Student: This nanobody covers a surface made mostly of strands and loops on a DUF4377 domain-containing protein from Shewanella.

The target is: MRLTLFSILAMFILFGCNSDSAEVDDCPIVTEPVIISAVTVKFHDANSQPLNVCDGIVTISRDGYHEVFYGSSYSNCESMYSLSGGYDFTSHNVLVEKAGYEFQEFDNIVPVETKCGYETFELNVFLEEY

The starting binder, numbered sequentially rather than by an antibody scheme, is: QVQLVESGGRLVQTGGSLRLSCAASGDTFGIAQMGWFRQAPGKEREFVAAIFWVIGIPYYADSVAGRFTISRDNAKNTVALQMNSLKPEDTAIYYCAAVVLSSGGRATRYWGQGTQVTVSS

Predicted structure:
């Protein structure tokens, strides 16, 4: 009975439960390094309307470290509504700033862990005017 | 861990000018912004002007745009507010404010004690 079709199914269950899963084998093969951002910040006003990033500033920080990303560094900032940054896939604090708006801060922003590695955390921000 | 000290508030006549100054001391390494808010009697505290510290870009409330100018001195950790064409409605306590990143990565807003500006008619 256990050496029949049910034994084959039990063997798959044991392998899946104890060690490697089939999902690891389904991951894309990467032949060259790909650098992805830990966080993407999407800018909105209080009415959920997209805001361009031209005067947007995103600060991504953790213990003893921070990186600052300026929308003004992009020549096409008027047609951009998000800023991306961070290359460390640990917990981050994210400070979001835009001229004329109150700043917002988000704690414990952690990139999404999948069986194939990490994916960018998408942070939707709704800024309130002064 | 950050202290803000304002100076320069006084009585001035309508149409006059005044310069406020604010010095930051303490753990000032992570200053992200500095600026000014004001509170008139019986009103809520309102934004006046701020400057993004590293890149030096100022921004203003509509009510003061074109009349007030904010500037910074990074070496002295000071911000100044030049107020021109003053009106009676500019009468308020002016508070210096700073947004500062701590070594733990948390942003905190700090406030000064305020300096009184009075514009007489």
């Amino acid at each position: 009975m256990r050496l029949t079709l049910f034994s084959i199914l039990a063997m798959f269950i044991l392998f899946g439960c104890n060690s490697d899963s089939a999902e690891v084998d389904d991951c894309p093969i990467v032949t060259e390094p790909v650098i992805i951002s830990a966080v993407t910040v999407k800018f909105h006003d209080a009415n959920s309307q997209p805001l361009n990033v031209c005067d947007g500033i995103v600060t991504i920080s953790r213990d003893g470290y921070h990186e600052v990303f300026y929308g003004s560094s992009y020549s096409n900032c008027e047609s951009m509504y998000s800023l991306s940054g961070g290359y460390d896939f640990t917990s981050h604090n994210v400070l979001v700033e835009k001229a004329g708006y109150e700043f917002q801060e988000f704690d414990n922003i952690v990139p999404v862990e999948t069986k194939c590695g990490y994916e960018t955390f998408e942070l939707n921000v709704f800024l309130e005017e002064y | 861990q950050v202290q803000l000290v304002e100076s320069g508030g006084r009585l001035v006549q309508t149409g006059g000018s005044l310069r406020l100054s604010c010095a930051a001391s303490g753990d000032t390494f992570g200053i992200a912004q500095m600026g000014w808010f004001r509170q008139a009697p019986g009103k809520e505290r309102e934004f006046v002007a701020a400057i993004f510290w590293v890149i030096g870009i100022p921004y203003y409330a509509d009510s003061v745009a074109g009349r007030f100018t904010i500037s910074r001195d990074n070496a002295k950790n000071t911000v100044a507010l030049q107020m021109n064409s003053l009106k009676p409605e500019d009468t308020a306590i002016y508070y210096c404010a700073a947004v500062v990143l701590s070594s733990g990565g948390r942003a905190t807003r700090y406030w000064g004690q305020g300096t009184q500006v009075t514009v007489s008619s």

What does that surface offer?

Tutor: It mixes hydrophobic side chains, including Ile57, Leu95 and Phe103, with acidic ones such as Glu97 and Asp107. All structures and binding changes here are computed, not measured.

Student: Would the binder bind better or worse after A32R/F52H/A107S?

Tutor: Far worse, the prediction says. Originally, binder Ala32 grazes target Leu95 and Glu97, Phe52 lies against target Ile57, Glu97 and Ala99, and Ala107 against target Leu95. The variant has no reliable pose, and no single substitution can be blamed.

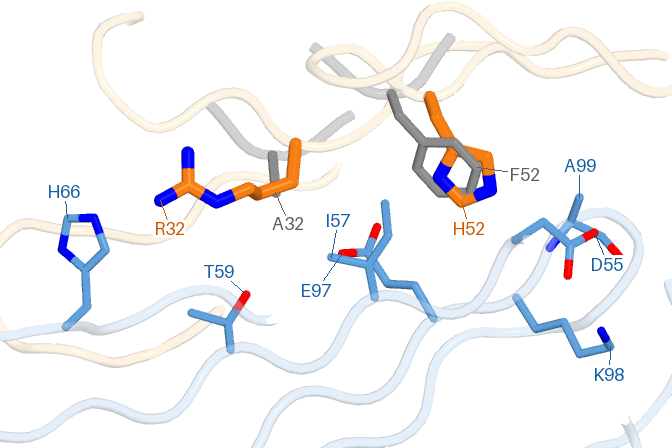
F52H and A32R near target Ile57 and Glu97, with old side chains gray, new ones orange and target residues blue. These views use one predicted model apiece and draw its polar contacts as dashes; the description keeps to bonds found in a majority of the models.

Student: Summarise the binding consequence of Y59F.

Tutor: Greatly enhanced predicted binding, so we keep it. Both rings at this CDR2 position rest on target Ala99, Gly100 and Tyr130, so the contacts don't explain the gain. Perhaps the hydroxyl is costly to bury.

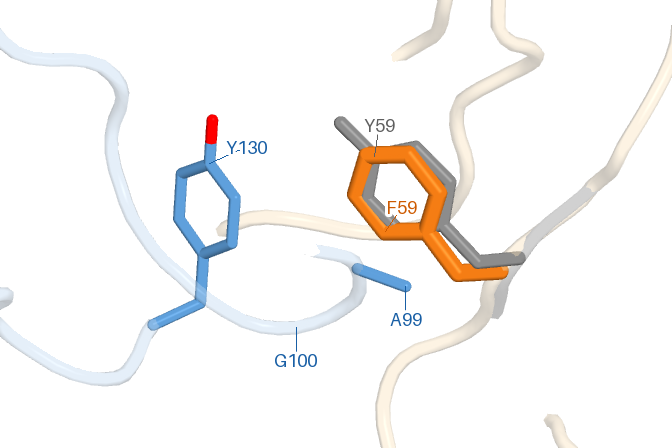
Y59F with target Ala99, Gly100 and Tyr130.

Student: Does A32H reduce binding?

Tutor: No, it increases predicted binding and is carried forward. Where alanine hardly reaches the target, this CDR1 histidine packs against target Thr59, Leu95 and Glu97 and hydrogen-bonds to Glu97. It seems to fill a gap while giving the carboxylate a partner.

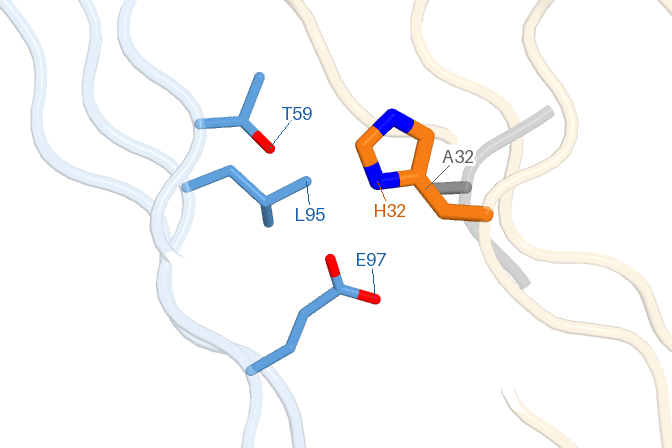
A32H with target Thr59, Leu95 and Glu97.

Student: Say what G104S does to the interaction.

Tutor: Nothing notable is predicted, so glycine stays. This CDR3 position goes from brushing target Asn93 to making a backbone hydrogen bond with it, without evident benefit.

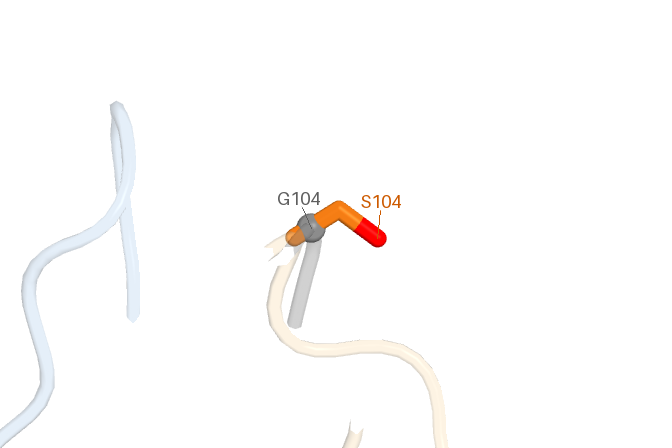
G104S, with no target residue close enough to draw.

Student: Does I55V/S102M/G104S give better affinity than the best design so far?

Tutor: Yes, better predicted affinity, and all three are kept. In CDR2, Val55 retains isoleucine's contact with target Tyr70 but loses that with target Ile57. Binder residue 102 has no lasting contact either way, and 104 only skims target Asn93. The contacts don't explain the gain, and no substitution can take sole credit.

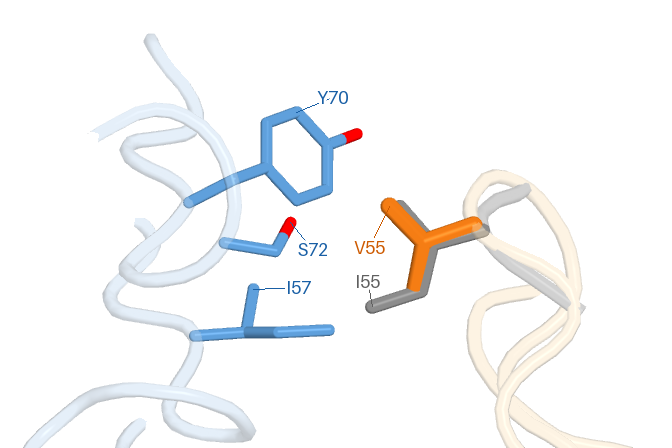
I55V with target Ile57, Tyr70 and Ser72.

Student: State how V55Y/R106Y/A107Y alters the interaction.

Tutor: It is greatly diminished in the prediction, with no dependable pose. Beforehand, binder Val55 touches target Tyr70, Arg106 forms a salt bridge with target Asp107, and Ala107 nestles against target Leu95, Phe103 and Glu105. Crowding or the lost charge could each be responsible.

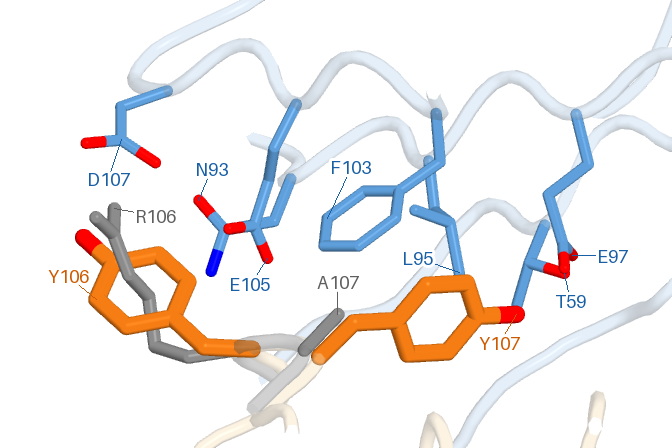
A107Y and R106Y laid onto the earlier pose, with target Leu95, Phe103, Glu105 and Asp107.

Student: Would binding be better or worse after Q33V?

Tutor: Much worse, as modelled, and the pose becomes uncertain. Gln33 in CDR1 hydrogen-bonds to target Glu97. Valine's side chain cannot, which probably leaves the carboxylate short of a partner.

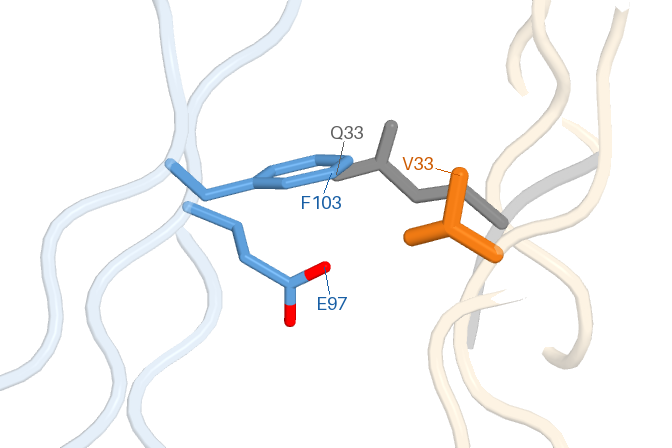
Q33V with target Glu97 and Phe103.

Student: Summarise what V55P means for binding.

Tutor: Sharply reduced predicted binding. Proline touches target Tyr70 just as valine does, so the contacts give no reason. Its constrained backbone may distort CDR2.

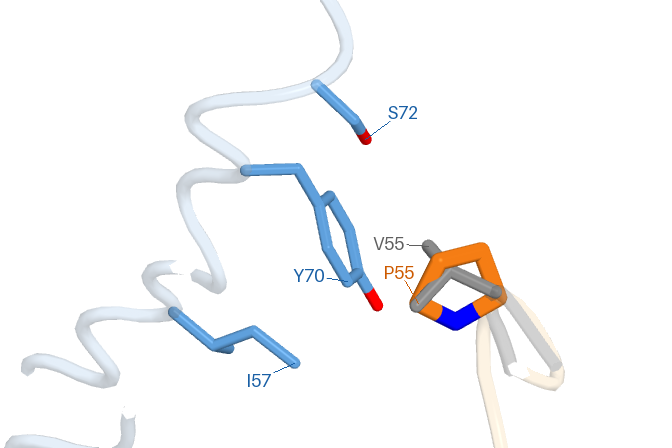
V55P with target Ile57, Tyr70 and Ser72.

Student: Does L101F reduce binding?

Tutor: No, predicted binding holds, and leucine stays. In CDR3, phenylalanine keeps leucine's contact with target His66 and also reaches target Thr59. There seems to be room for a ring but little reward.

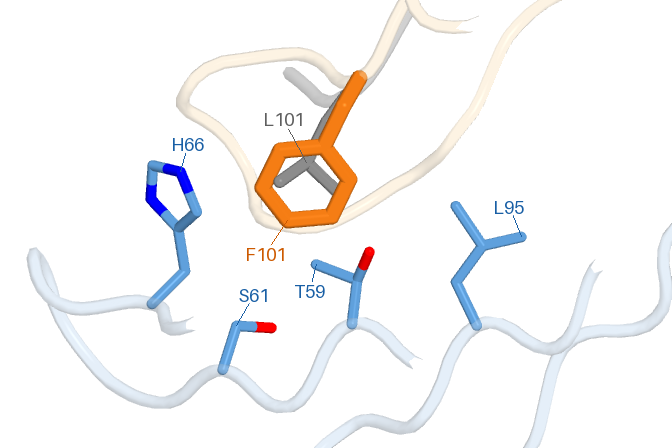
L101F with target Thr59, Ser61, His66 and Leu95.

Student: Say what F52Q does to the interaction.

Tutor: It loosens the modelled interaction. Phe52 in CDR2 spreads across target Ile57, Glu97, Lys98 and Ala99. Glutamine keeps only Ile57 and adds a hydrogen bond to the backbone of target Asp55, apparently a poor trade for the ring's broad packing.

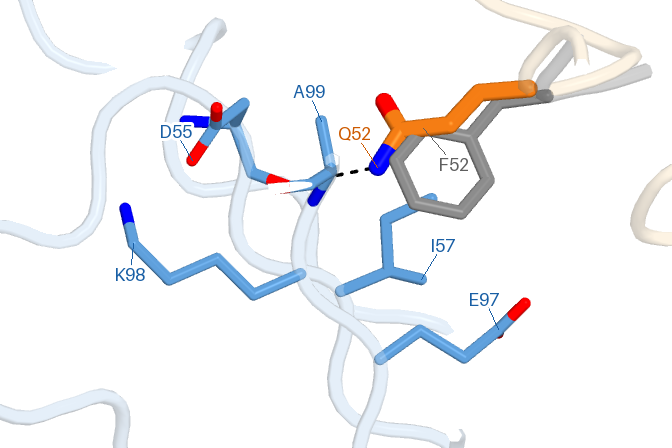
F52Q with target Asp55, Ile57, Glu97, Lys98 and Ala99.

Student: Does F59D improve on the affinity of the best design so far?

Tutor: No, predicted affinity is far poorer. Aspartate still touches target Ala99 and hydrogen-bonds to the Gly100 backbone, but loses Tyr130. Binder Arg109 also gives up its hydrogen bond to target Tyr130, while gaining a salt bridge to target Glu102. The new polar contacts don't seem to replace the ring.

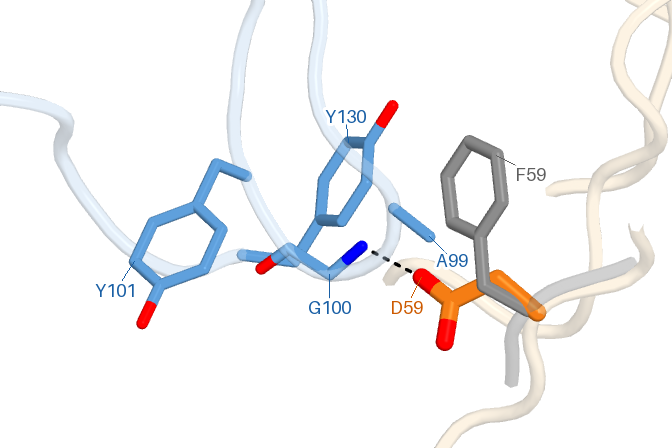
F59D with target Ala99, Gly100, Tyr101 and Tyr130.

Student: State how S103L alters the interaction.

Tutor: The predicted interaction is essentially unaltered, so serine stays. Either residue at this CDR3 position only grazes target Gly64, leaving leucine little to pack against.

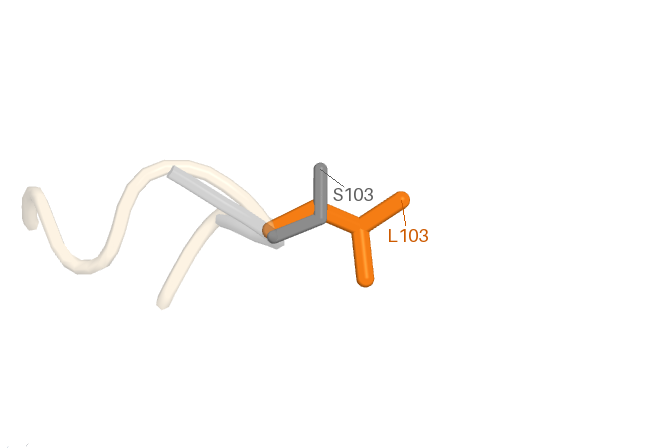
S103L, with no target residue close enough to draw.

Student: Would binding be better or worse after A107N?

Tutor: Far worse by prediction, with no trustworthy pose. Ala107 in CDR3 sits against target Leu95 and Phe103, with a backbone hydrogen bond to target Glu105. Asparagine is probably too large or too polar for that spot.

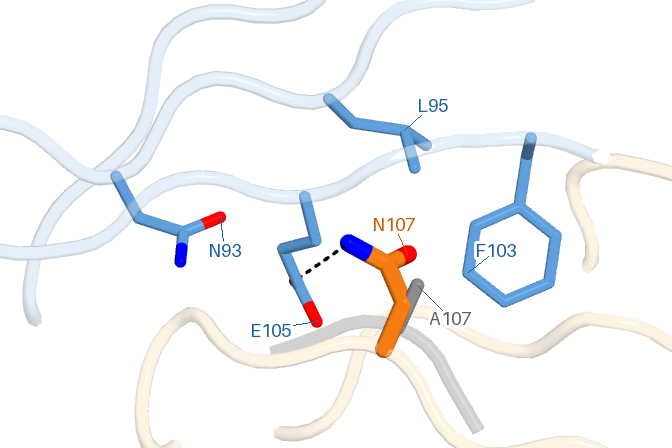
A107N with target Asn93, Leu95, Phe103 and Glu105.

Student: Summarise the binding consequence of H32Y.

Tutor: Greatly reduced predicted binding, without a settled pose. Histidine fits against target Thr59 and Leu95 while hydrogen-bonding to Glu97. The longer tyrosine may overfill the space and misplace its donor.

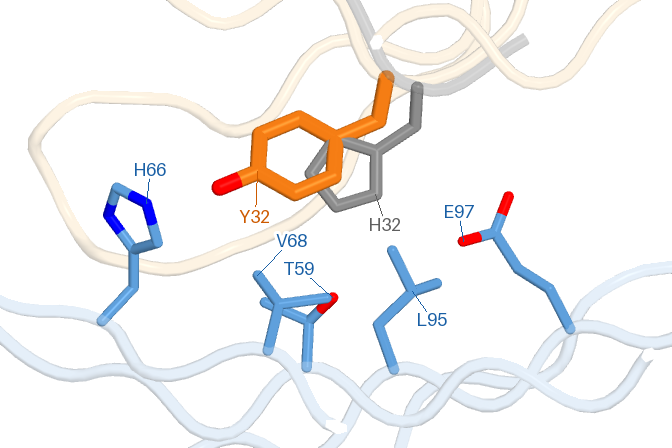
H32Y with target Thr59, His66, Val68, Leu95 and Glu97.

Student: Does F59T reduce binding?

Tutor: Yes, it greatly reduces predicted binding. Threonine keeps target Ala99 and Gly100, hydrogen-bonding to the latter's backbone, but both it and binder Arg109 lose their phenylalanine-era links to target Tyr130, packing and a hydrogen bond respectively. New salt bridges from binder Arg106 and Arg109 to target Glu105 and Glu102 apparently cannot compensate.

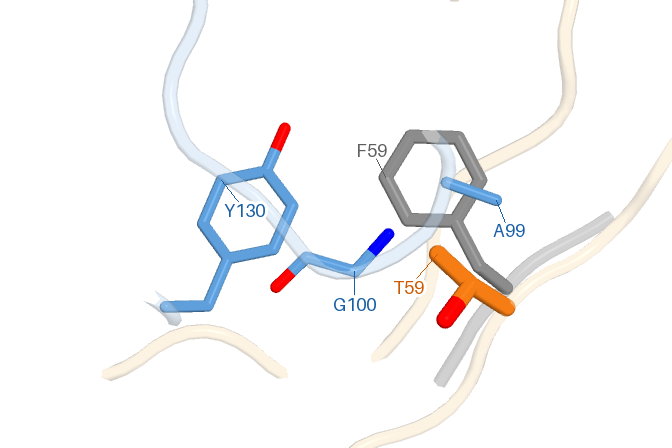
F59T with target Ala99, Gly100 and Tyr130.

Student: Say what F59L does to the interaction.

Tutor: It greatly loosens the predicted interaction, leaving the pose unresolved. Leucine is hydrophobic too, so spanning target Ala99, Gly100 and Tyr130 seems to require a flat ring.

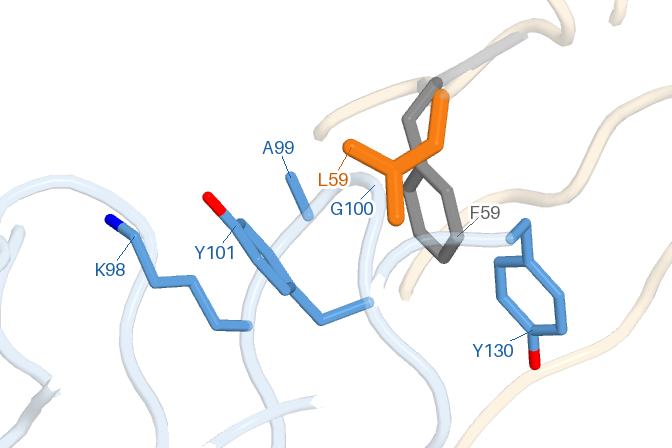
F59L laid onto the earlier pose, with target Ala99, Gly100 and Tyr130.

Student: Does V54W give better affinity than the best design so far?

Tutor: No, poorer predicted affinity. Val54 in CDR2 packs against target Tyr70, whereas tryptophan scarcely meets it, perhaps because its bulk forces it aside.

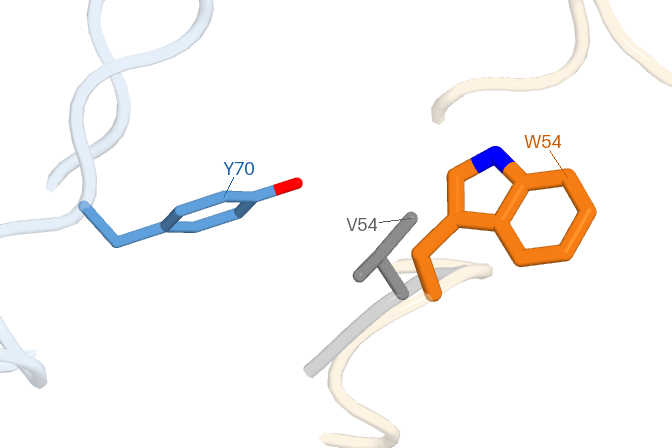
V54W with target Tyr70.

Student: Which design comes out best?

Tutor: The one from the fifth step, carrying A32H/I55V/Y59F/S102M/G104S. It has a confident modelled interface and is predicted to bind far better than the start.

Its sequence is: QVQLVESGGRLVQTGGSLRLSCAASGDTFGIHQMGWFRQAPGKEREFVAAIFWVVGIPFYADSVAGRFTISRDNAKNTVALQMNSLKPEDTAIYYCAAVVLMSSGRATRYWGQGTQVTVSS

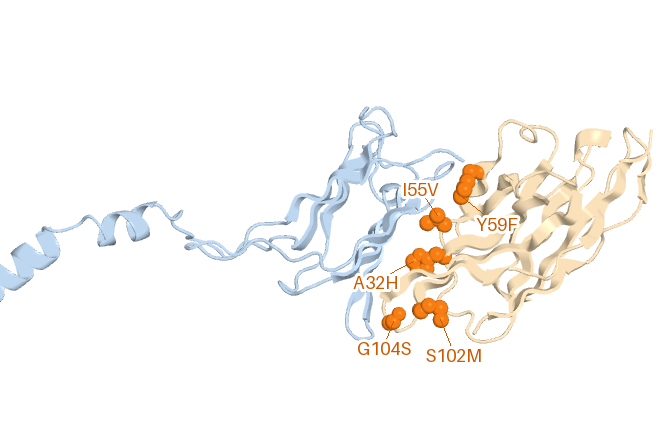
The final complex, with the target pale blue, the binder pale orange and side chains that differ from the start as orange spheres.

Student: What does this target want from a binder?

Tutor: The predictions favor hydrogen-bond partners for target Glu97, namely binder His32 and Gln33, and phenylalanines at binder positions 52 and 59, covering target Ile57 and the patch formed by Ala99, Gly100 and Tyr130. They favor compact hydrophobic residues at binder 54 and 55 against target Tyr70, and alanine at binder 107 beside target Leu95 and Phe103. Binder positions 101, 103 and 104 tolerate the substitutions tried.

The predictions argue against added bulk at binder 54 and 107, tyrosine at 32, valine at 33 and proline at 55, and against trading either phenylalanine for a non-aromatic side chain, even one that adds a hydrogen bond.